The surface this nanobody covered on its target, a nuclear transport factor 2 family protein, was built from helices, strands and connecting loops, with aromatic and aliphatic side chains lying beside polar and charged ones. All structures and binding effects described here were computed, and none was measured.

Target sequence: MASCVGATGVLTALLDDWQQAFNSHRPADVAALFSEDALFQGISPQLGREPQEIIEYYSNVPPDATARAEVIAAVPLGDGIVHGFADVAFTAPGRDVHRVRLSIVAEQVAQKWLIRQYHAATHQ

Starting nanobody: EVKLVESGGGLVQPGGSLRLSCAASGFSLYLYSMGWYRQTPGKQRDLVADIDVYGNTKYGDSVKGRFTISRDNTKNTVYLQMNSLKPEDTAVYYCAAANIWTGEYAYWGQGTQVTVSS

Co-folded model of the target and the binder:
């Protein structure tokens, strides 16, 4: 049921939840937005596959860092699958804004949308 | 507790070699850019070498071609291979870690002395 308009809504809602958990500095809540079998690559080149690796990644976020995410493109791929891109700006007091382009695949599992694949690339 | 512990310093003759190690505990290196700095009494710490999470390296001008930084994330350790040592390389060498989110070196080791003299 995900049209292109619906697909944008799916990714926006998912990234709003991600942003809220990130900004509240709750790594386990961030990781809970990922499916159990998600493939994860943050701004480090090391690939993460296990939920605990995702938790560890977000546990290294400085407590004064915040994120703002904006979906830039979203496309349905079939029943219960959406993919797309978002831009994320990470800010903290006294530091330069760090920007990434996210590539995301979302999958609906038991009527809940979860991130199945996440790749952050440095974006100037 | 986060800790960086340097080892491998010592006294060496000009033209000799040393290999410094920096072992990290309390955090995983794969989320950190790592660097070696050195300091002589009364002077600021100077960059010797750094290596980012992608393996890209940067060296101070006076050590290019003689020193090599490397990292082994599975051992949670960063290394500095120092070849063709000169008396001018005499300093305390510090390992430092910068979180990839901030870009600033937040963790520093206590240092290891390197002395190059005949």

Residues are numbered sequentially along each chain, not by an antibody convention. In the starting binder's CDR1, Ser28 hydrogen-bonded to target Glu56 and Tyr32 to Asn60, while Tyr30 and Leu31 added packing. In CDR2, Val53 and Tyr54 rested on target Pro45. In CDR3, Asn99 bonded to the target's Asn60 backbone, Ile100 touched Ile43, and Thr102 met Pro62 and Arg95. Binder Trp101 sat among target Phe22, Ile43, Tyr57, Val61, Pro62 and Phe90. This design began as the current lead, the best so far, on which each step made its replacements.

The first step, I100F/W101I, yielded a binder predicted to grip the target less firmly than the current lead. It put a bulky ring where binder Ile100 had touched target Ile43, and a short branched chain where the broad indole of Trp101 had met a hydrophobic cluster. The variant could not be placed reliably, so a poorer fit was only an inference. Neither replacement was kept.

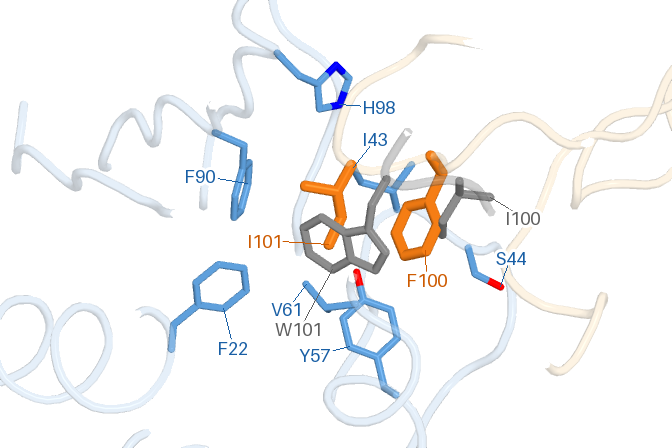
W101I and I100F near target Phe22, Ile43, Tyr57 and Phe90, with old side chains gray, new ones orange and target residues blue. Each close-up shows one of several predicted models, with close polar atoms joined by dashes; the text goes by what most predictions agree on, which may be fewer bonds.

Next the binder was modified through Y30Q/Y54L/W101I, and its predicted affinity fell. Binder Tyr30 had lain against target Ser44 and Gln46, and Tyr54 had hydrogen-bonded to the Ile43 backbone, which a leucine side chain cannot do. Every CDR lost an aromatic ring, and with no dependable bound structure, the losses could not be separated. The lead stood.

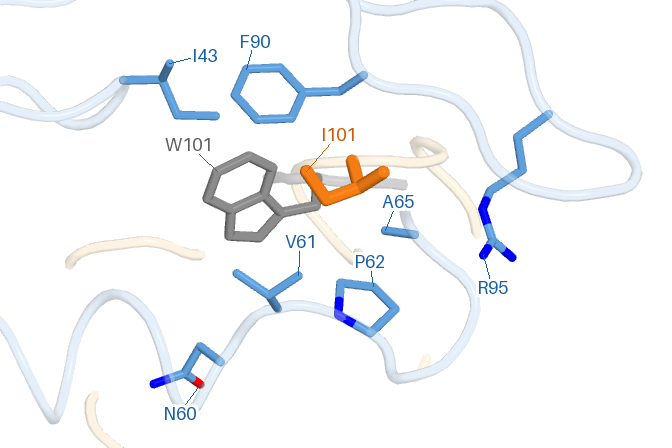
W101I, overlaid on the earlier design's pose, with target Ile43, Val61, Pro62 and Phe90.

The computed effect of Y30F/L31V on binding was about neutral. Binder Val31 kept leucine's contacts with target Tyr57 and Asn60, while Phe30 left Ser44 and Gln46 for Tyr57. Hydrogen bonds from binder Ser28 and Asn99 disappeared, but the CDR3 backbone gained bonds to target His98. Gains and losses may have cancelled, and the lead stayed as it was.

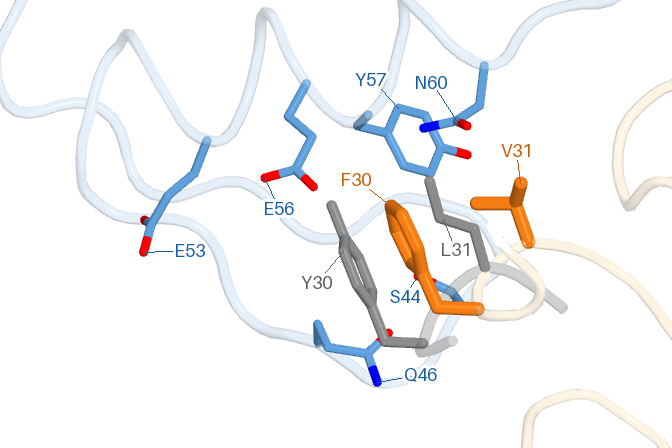
Y30F and L31V with target Ser44, Gln46, Tyr57 and Asn60.

Introducing L31K/Y54W/W101S/T102S brought a decline in predicted binding. A charge replaced the binder leucine that had rested on target Tyr57, and a small polar serine replaced Trp101. Leaving the hydrophobic cluster poorly covered was a plausible cost, though no trustworthy pose emerged to confirm it. The set was dropped.

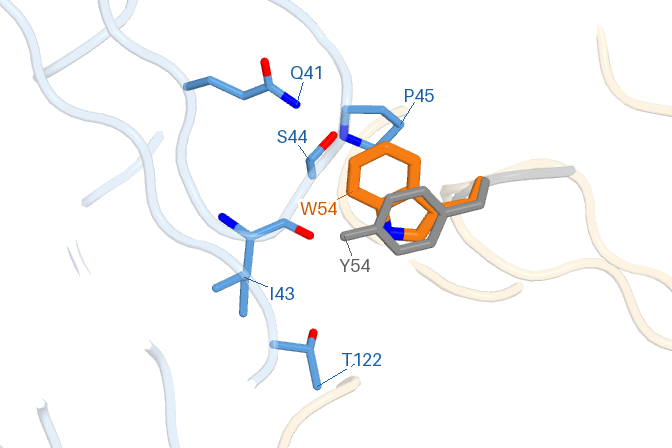
Y54W, overlaid on the earlier design's pose, with target Gln41, Ile43, Ser44 and Pro45.

S28D/L31V/V53I/Y54W gave a binder expected to hold the target less firmly than the current lead. Aspartate put a negative charge where binder Ser28 had bonded to the acidic target Glu56, and both residues resting on target Pro45 grew larger. Repulsion or crowding may have mattered, whereas Val31 had been tolerated earlier. The pose was uncertain even with CDR3 intact, and nothing was carried forward.

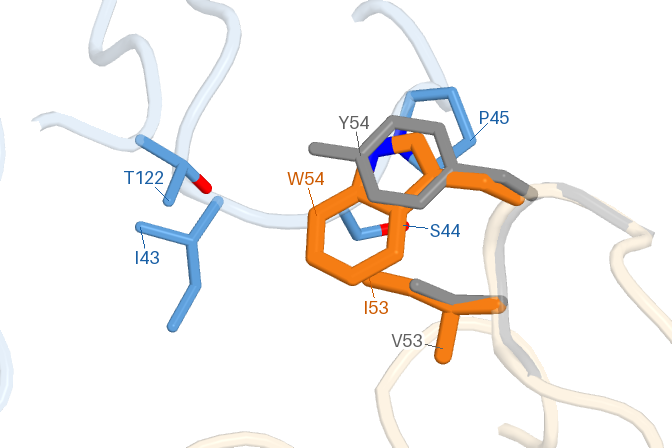
Y54W and V53I, overlaid on the earlier design's pose, with target Ile43, Ser44 and Pro45.

When the binder was altered through Y54V/W101I/T102Y, its modelled affinity dropped. Valine removed the hydroxyl of binder Tyr54, isoleucine shrank position 101, and tyrosine added bulk where Thr102 had met target Pro62 and Arg95. The new contacts could not be established, and the lead was retained.

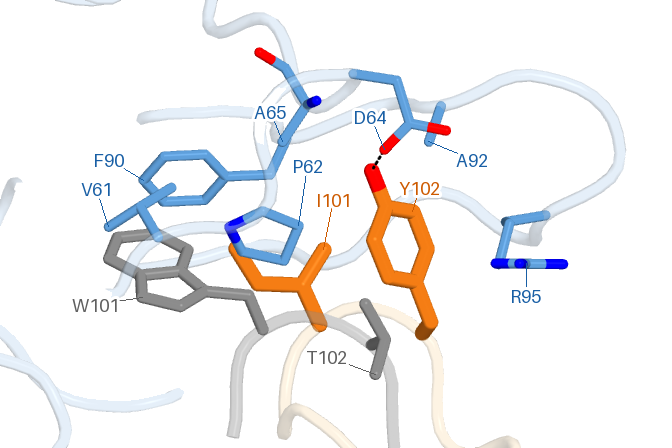
W101I and T102Y with target Val61, Pro62, Phe90 and Arg95.

The predicted effect of W101V/T102Y was detrimental. This time CDR2 was untouched, yet the binder again found no convincing position. An aromatic ring at binder position 102 apparently could not stand in for the one that had reached target Phe22, Tyr57 and Phe90 from position 101. Both replacements were discarded.

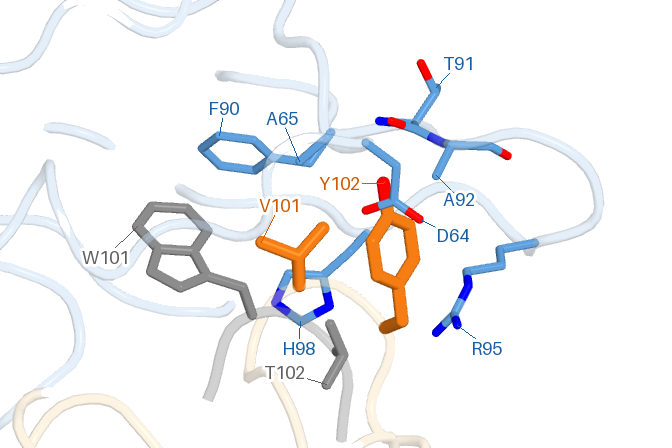
W101V and T102Y with target Ala65, Phe90, Ala92 and Arg95.

With N99V/T102L/E104W came a decline in computed binding. Valine could not reproduce the side-chain hydrogen bond from binder Asn99 to the target's Asn60 backbone. Leucine enlarged position 102, and tryptophan replaced a glutamate that had made no steady contact. Without a reliable pose the cause remained open, and the lead was unchanged.

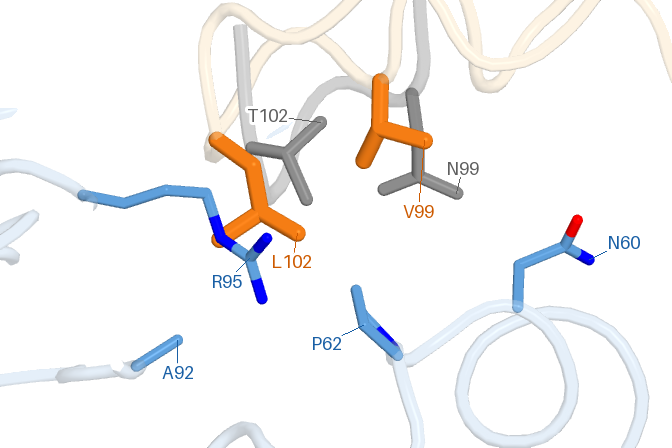
T102L and N99V, overlaid on the earlier design's pose, with target Asn60, Pro62, Ala92 and Arg95.

L31H/Y54V/N99L/W101L yielded a binder with a weaker predicted grip than the current lead. Binder Tyr54 and Asn99, both bonded to the target backbone, became nonpolar, and leucine offered less surface than Trp101 had. Any of these losses could have contributed, but the complex was too uncertain to say. The starting design remained the lead.

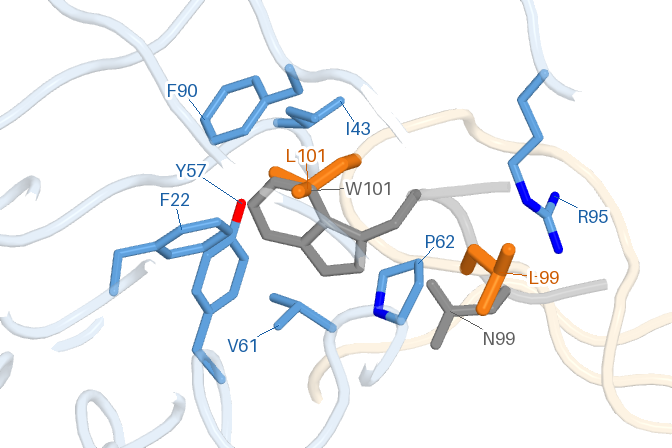
W101L and N99L with target Phe22, Tyr57, Val61 and Pro62.

The binder was then modified through S28T/W101F/G103P/E104T, and its predicted affinity rose. Binder Phe101 reached the same hydrophobic residues as tryptophan had, and the backbone at positions 100 and 101 hydrogen-bonded to target His98. Pro103 settled against His98 and Thr104 against target Arg95, both from positions previously without steady contact. Binder Thr28, however, only grazed Glu56 and Asn60, and Tyr30 lost its backbone bond to Ser44. A flat ring seemed to suit the cluster, and proline may have stiffened CDR3, but no single replacement could be credited. This variant became the current lead.

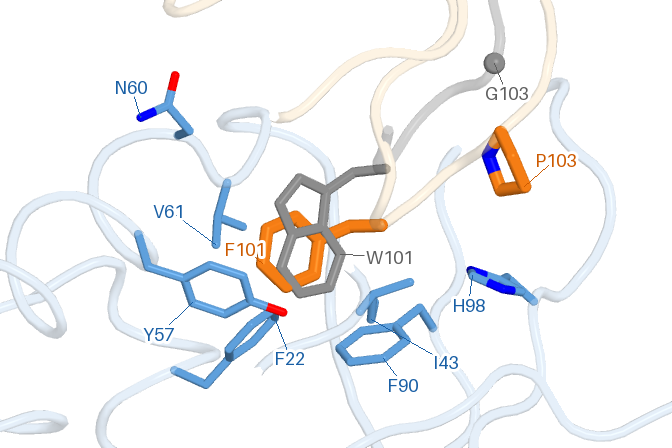
W101F and G103P with target Phe22, Tyr57, Phe90 and His98.

The modelled effect of V53F/I100F/F101W was severely detrimental. Binder Val53 had fitted against target Ser44 and Pro45, and Ile100 against Ile43 and Tyr57. Every replacement added bulk, so crowding was a reasonable guess, though no credible pose supported it. Tryptophan had fitted at 101 in the starting design and could not simply be blamed. The lead held.

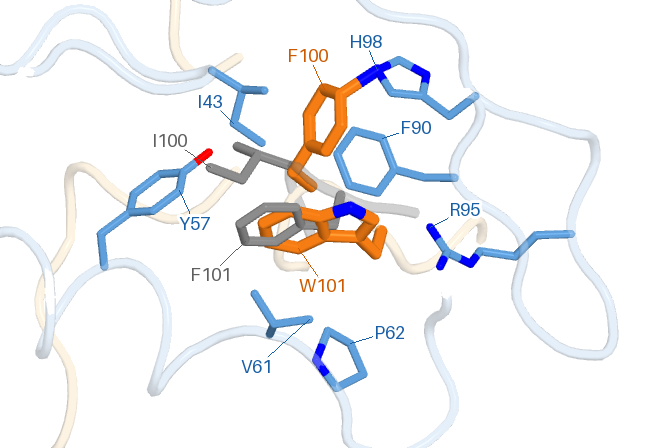
F101W and I100F with target Ile43, Tyr57, Phe90 and His98.

Introducing I100V/F101W/T102R produced a steep decline in predicted binding. Valine trimmed the binder side chain facing target Ile43 and Tyr57, and arginine brought a positive charge where Thr102 had touched Ala92 and the positive Arg95. Repulsion was plausible, as was a poor fit of tryptophan in the altered loop, but the binder's placement was unresolved. The variant was set aside.

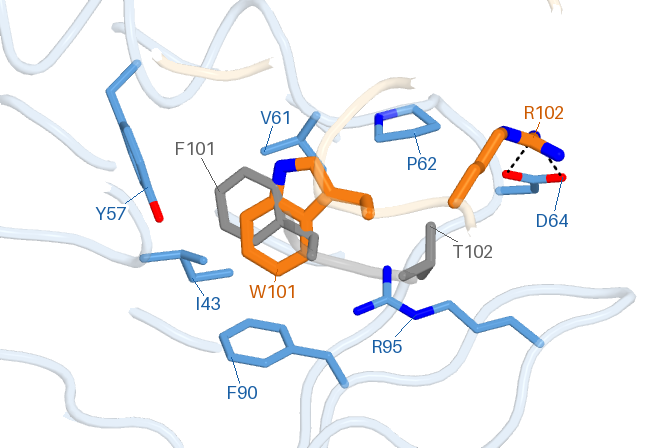
F101W and T102R with target Tyr57, Pro62, Asp64 and Arg95.

P103L/T104H gave a binder predicted to grip about as firmly as the current lead. Binder Leu103 still lay against target His98 and His104 against Arg95, although Thr102 lost touch with Ala92 and Arg95. These positions appeared tolerant, which argued against proline's rigidity being essential. The lead kept Pro103 and Thr104.

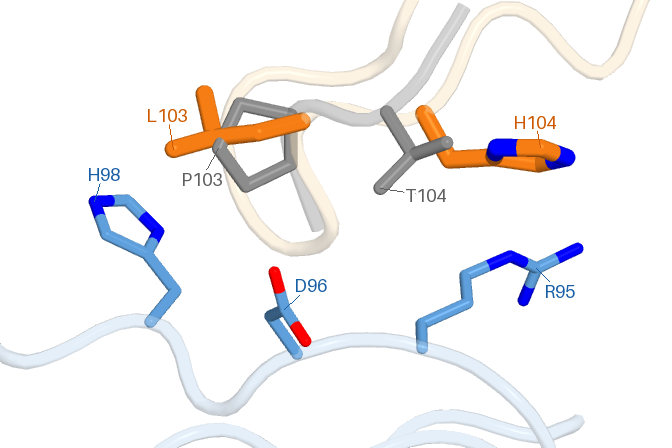
T104H and P103L with target Arg95, Asp96 and His98.

The binder was next changed through G55D/T102I, and its computed affinity increased. Binder Ile102 kept threonine's contacts with target Ala92 and Arg95 and extended to Ala65, Phe90 and Thr91, while Phe101 picked up Asn60. Isoleucine shares threonine's branching but is larger and nonpolar, which probably suited this edge of the cluster. Binder position 55 made no steady contact before or after, so Ile102 was the likelier contributor, though it was not tested alone. Both entered the lead.

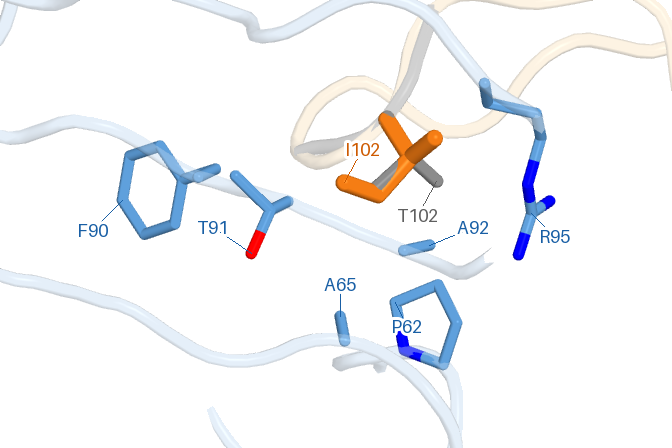
T102I with target Ala65, Phe90, Thr91, Ala92 and Arg95.

The effect of L29F/K58N/A106D on predicted binding was favorable. Binder Ala106 had hardly reached target Arg95, whereas Asp106 formed a salt bridge with it. Elsewhere, binder Thr28 gained hydrogen bonds to target Asn60, and Ile102 met Pro62. Charge pairing offered the most direct explanation, but Phe29 and Asn58, which made no steady contact, might have helped by shaping the binder's loops. All were carried forward.

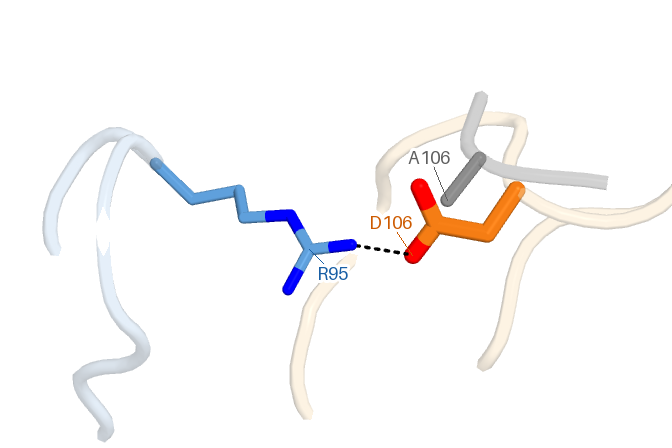
A106D with target Arg95.

Bringing in T28K/T104E/D106S led to a large decline in expected binding. Binder Lys28 traded threonine's side-chain hydrogen bonds for a salt bridge with target Glu56. Ser106 gave up the bridge to target Arg95, and Glu104 formed one instead, bonding also to the backbone of target Asp96 while approaching its negative side chain. That repulsion and the lost interactions may have outweighed the gains, so new salt bridges were no guarantee of progress. The lead was kept.

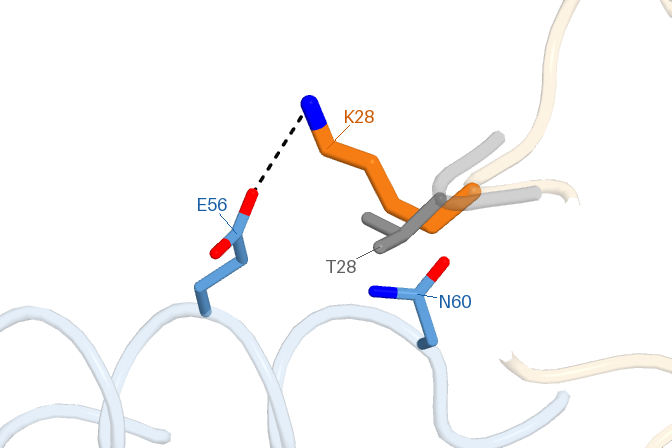
T28K with target Glu56 and Asn60.

The best design overall therefore carried S28T/L29F/G55D/K58N/W101F/T102I/G103P/E104T/A106D. It was predicted to bind far better than the starting nanobody, and its interface was modelled with confidence.

Final sequence: EVKLVESGGGLVQPGGSLRLSCAASGFTFYLYSMGWYRQTPGKQRDLVADIDVYDNTNYGDSVKGRFTISRDNTKNTVYLQMNSLKPEDTAVYYCAAANIFIPTYDYWGQGTQVTVSS

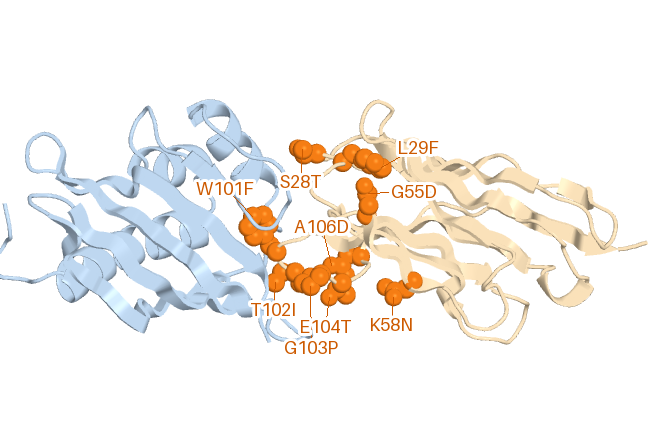
The whole final complex, with the target pale blue, the binder pale orange and side chains that differ from the start as orange spheres.

Taken together, the predictions favored an interface carried by a hydrophobic stretch of CDR3. At its centre was an aromatic ring at binder position 101, phenylalanine in the best design, set among target Phe22, Tyr57, Val61, Pro62 and Phe90. Isoleucines flanked it at 100 and 102, and backbone hydrogen bonds tied the loop to target His98. Around this core, the favored design paired binder Asp106 with target Arg95, Thr28 with Glu56 and Asn60, and Asn99 with the Asn60 backbone. It also retained binder Val53 and Tyr54 against target Ser44 and Pro45. Binder positions 30, 31, 103 and 104 accepted some variation.

The predictions disfavored designs with an aliphatic or small polar residue at binder position 101, extra bulk at 53 or 100, tyrosine or arginine at 102, or the loss of Tyr54 or Asn99. Because these replacements always came in groups, each warning remained tentative. The broader computed preference was for covering the hydrophobic cluster without crowding it, and for offering target Arg95 an acidic partner that stayed clear of the neighbouring Asp96.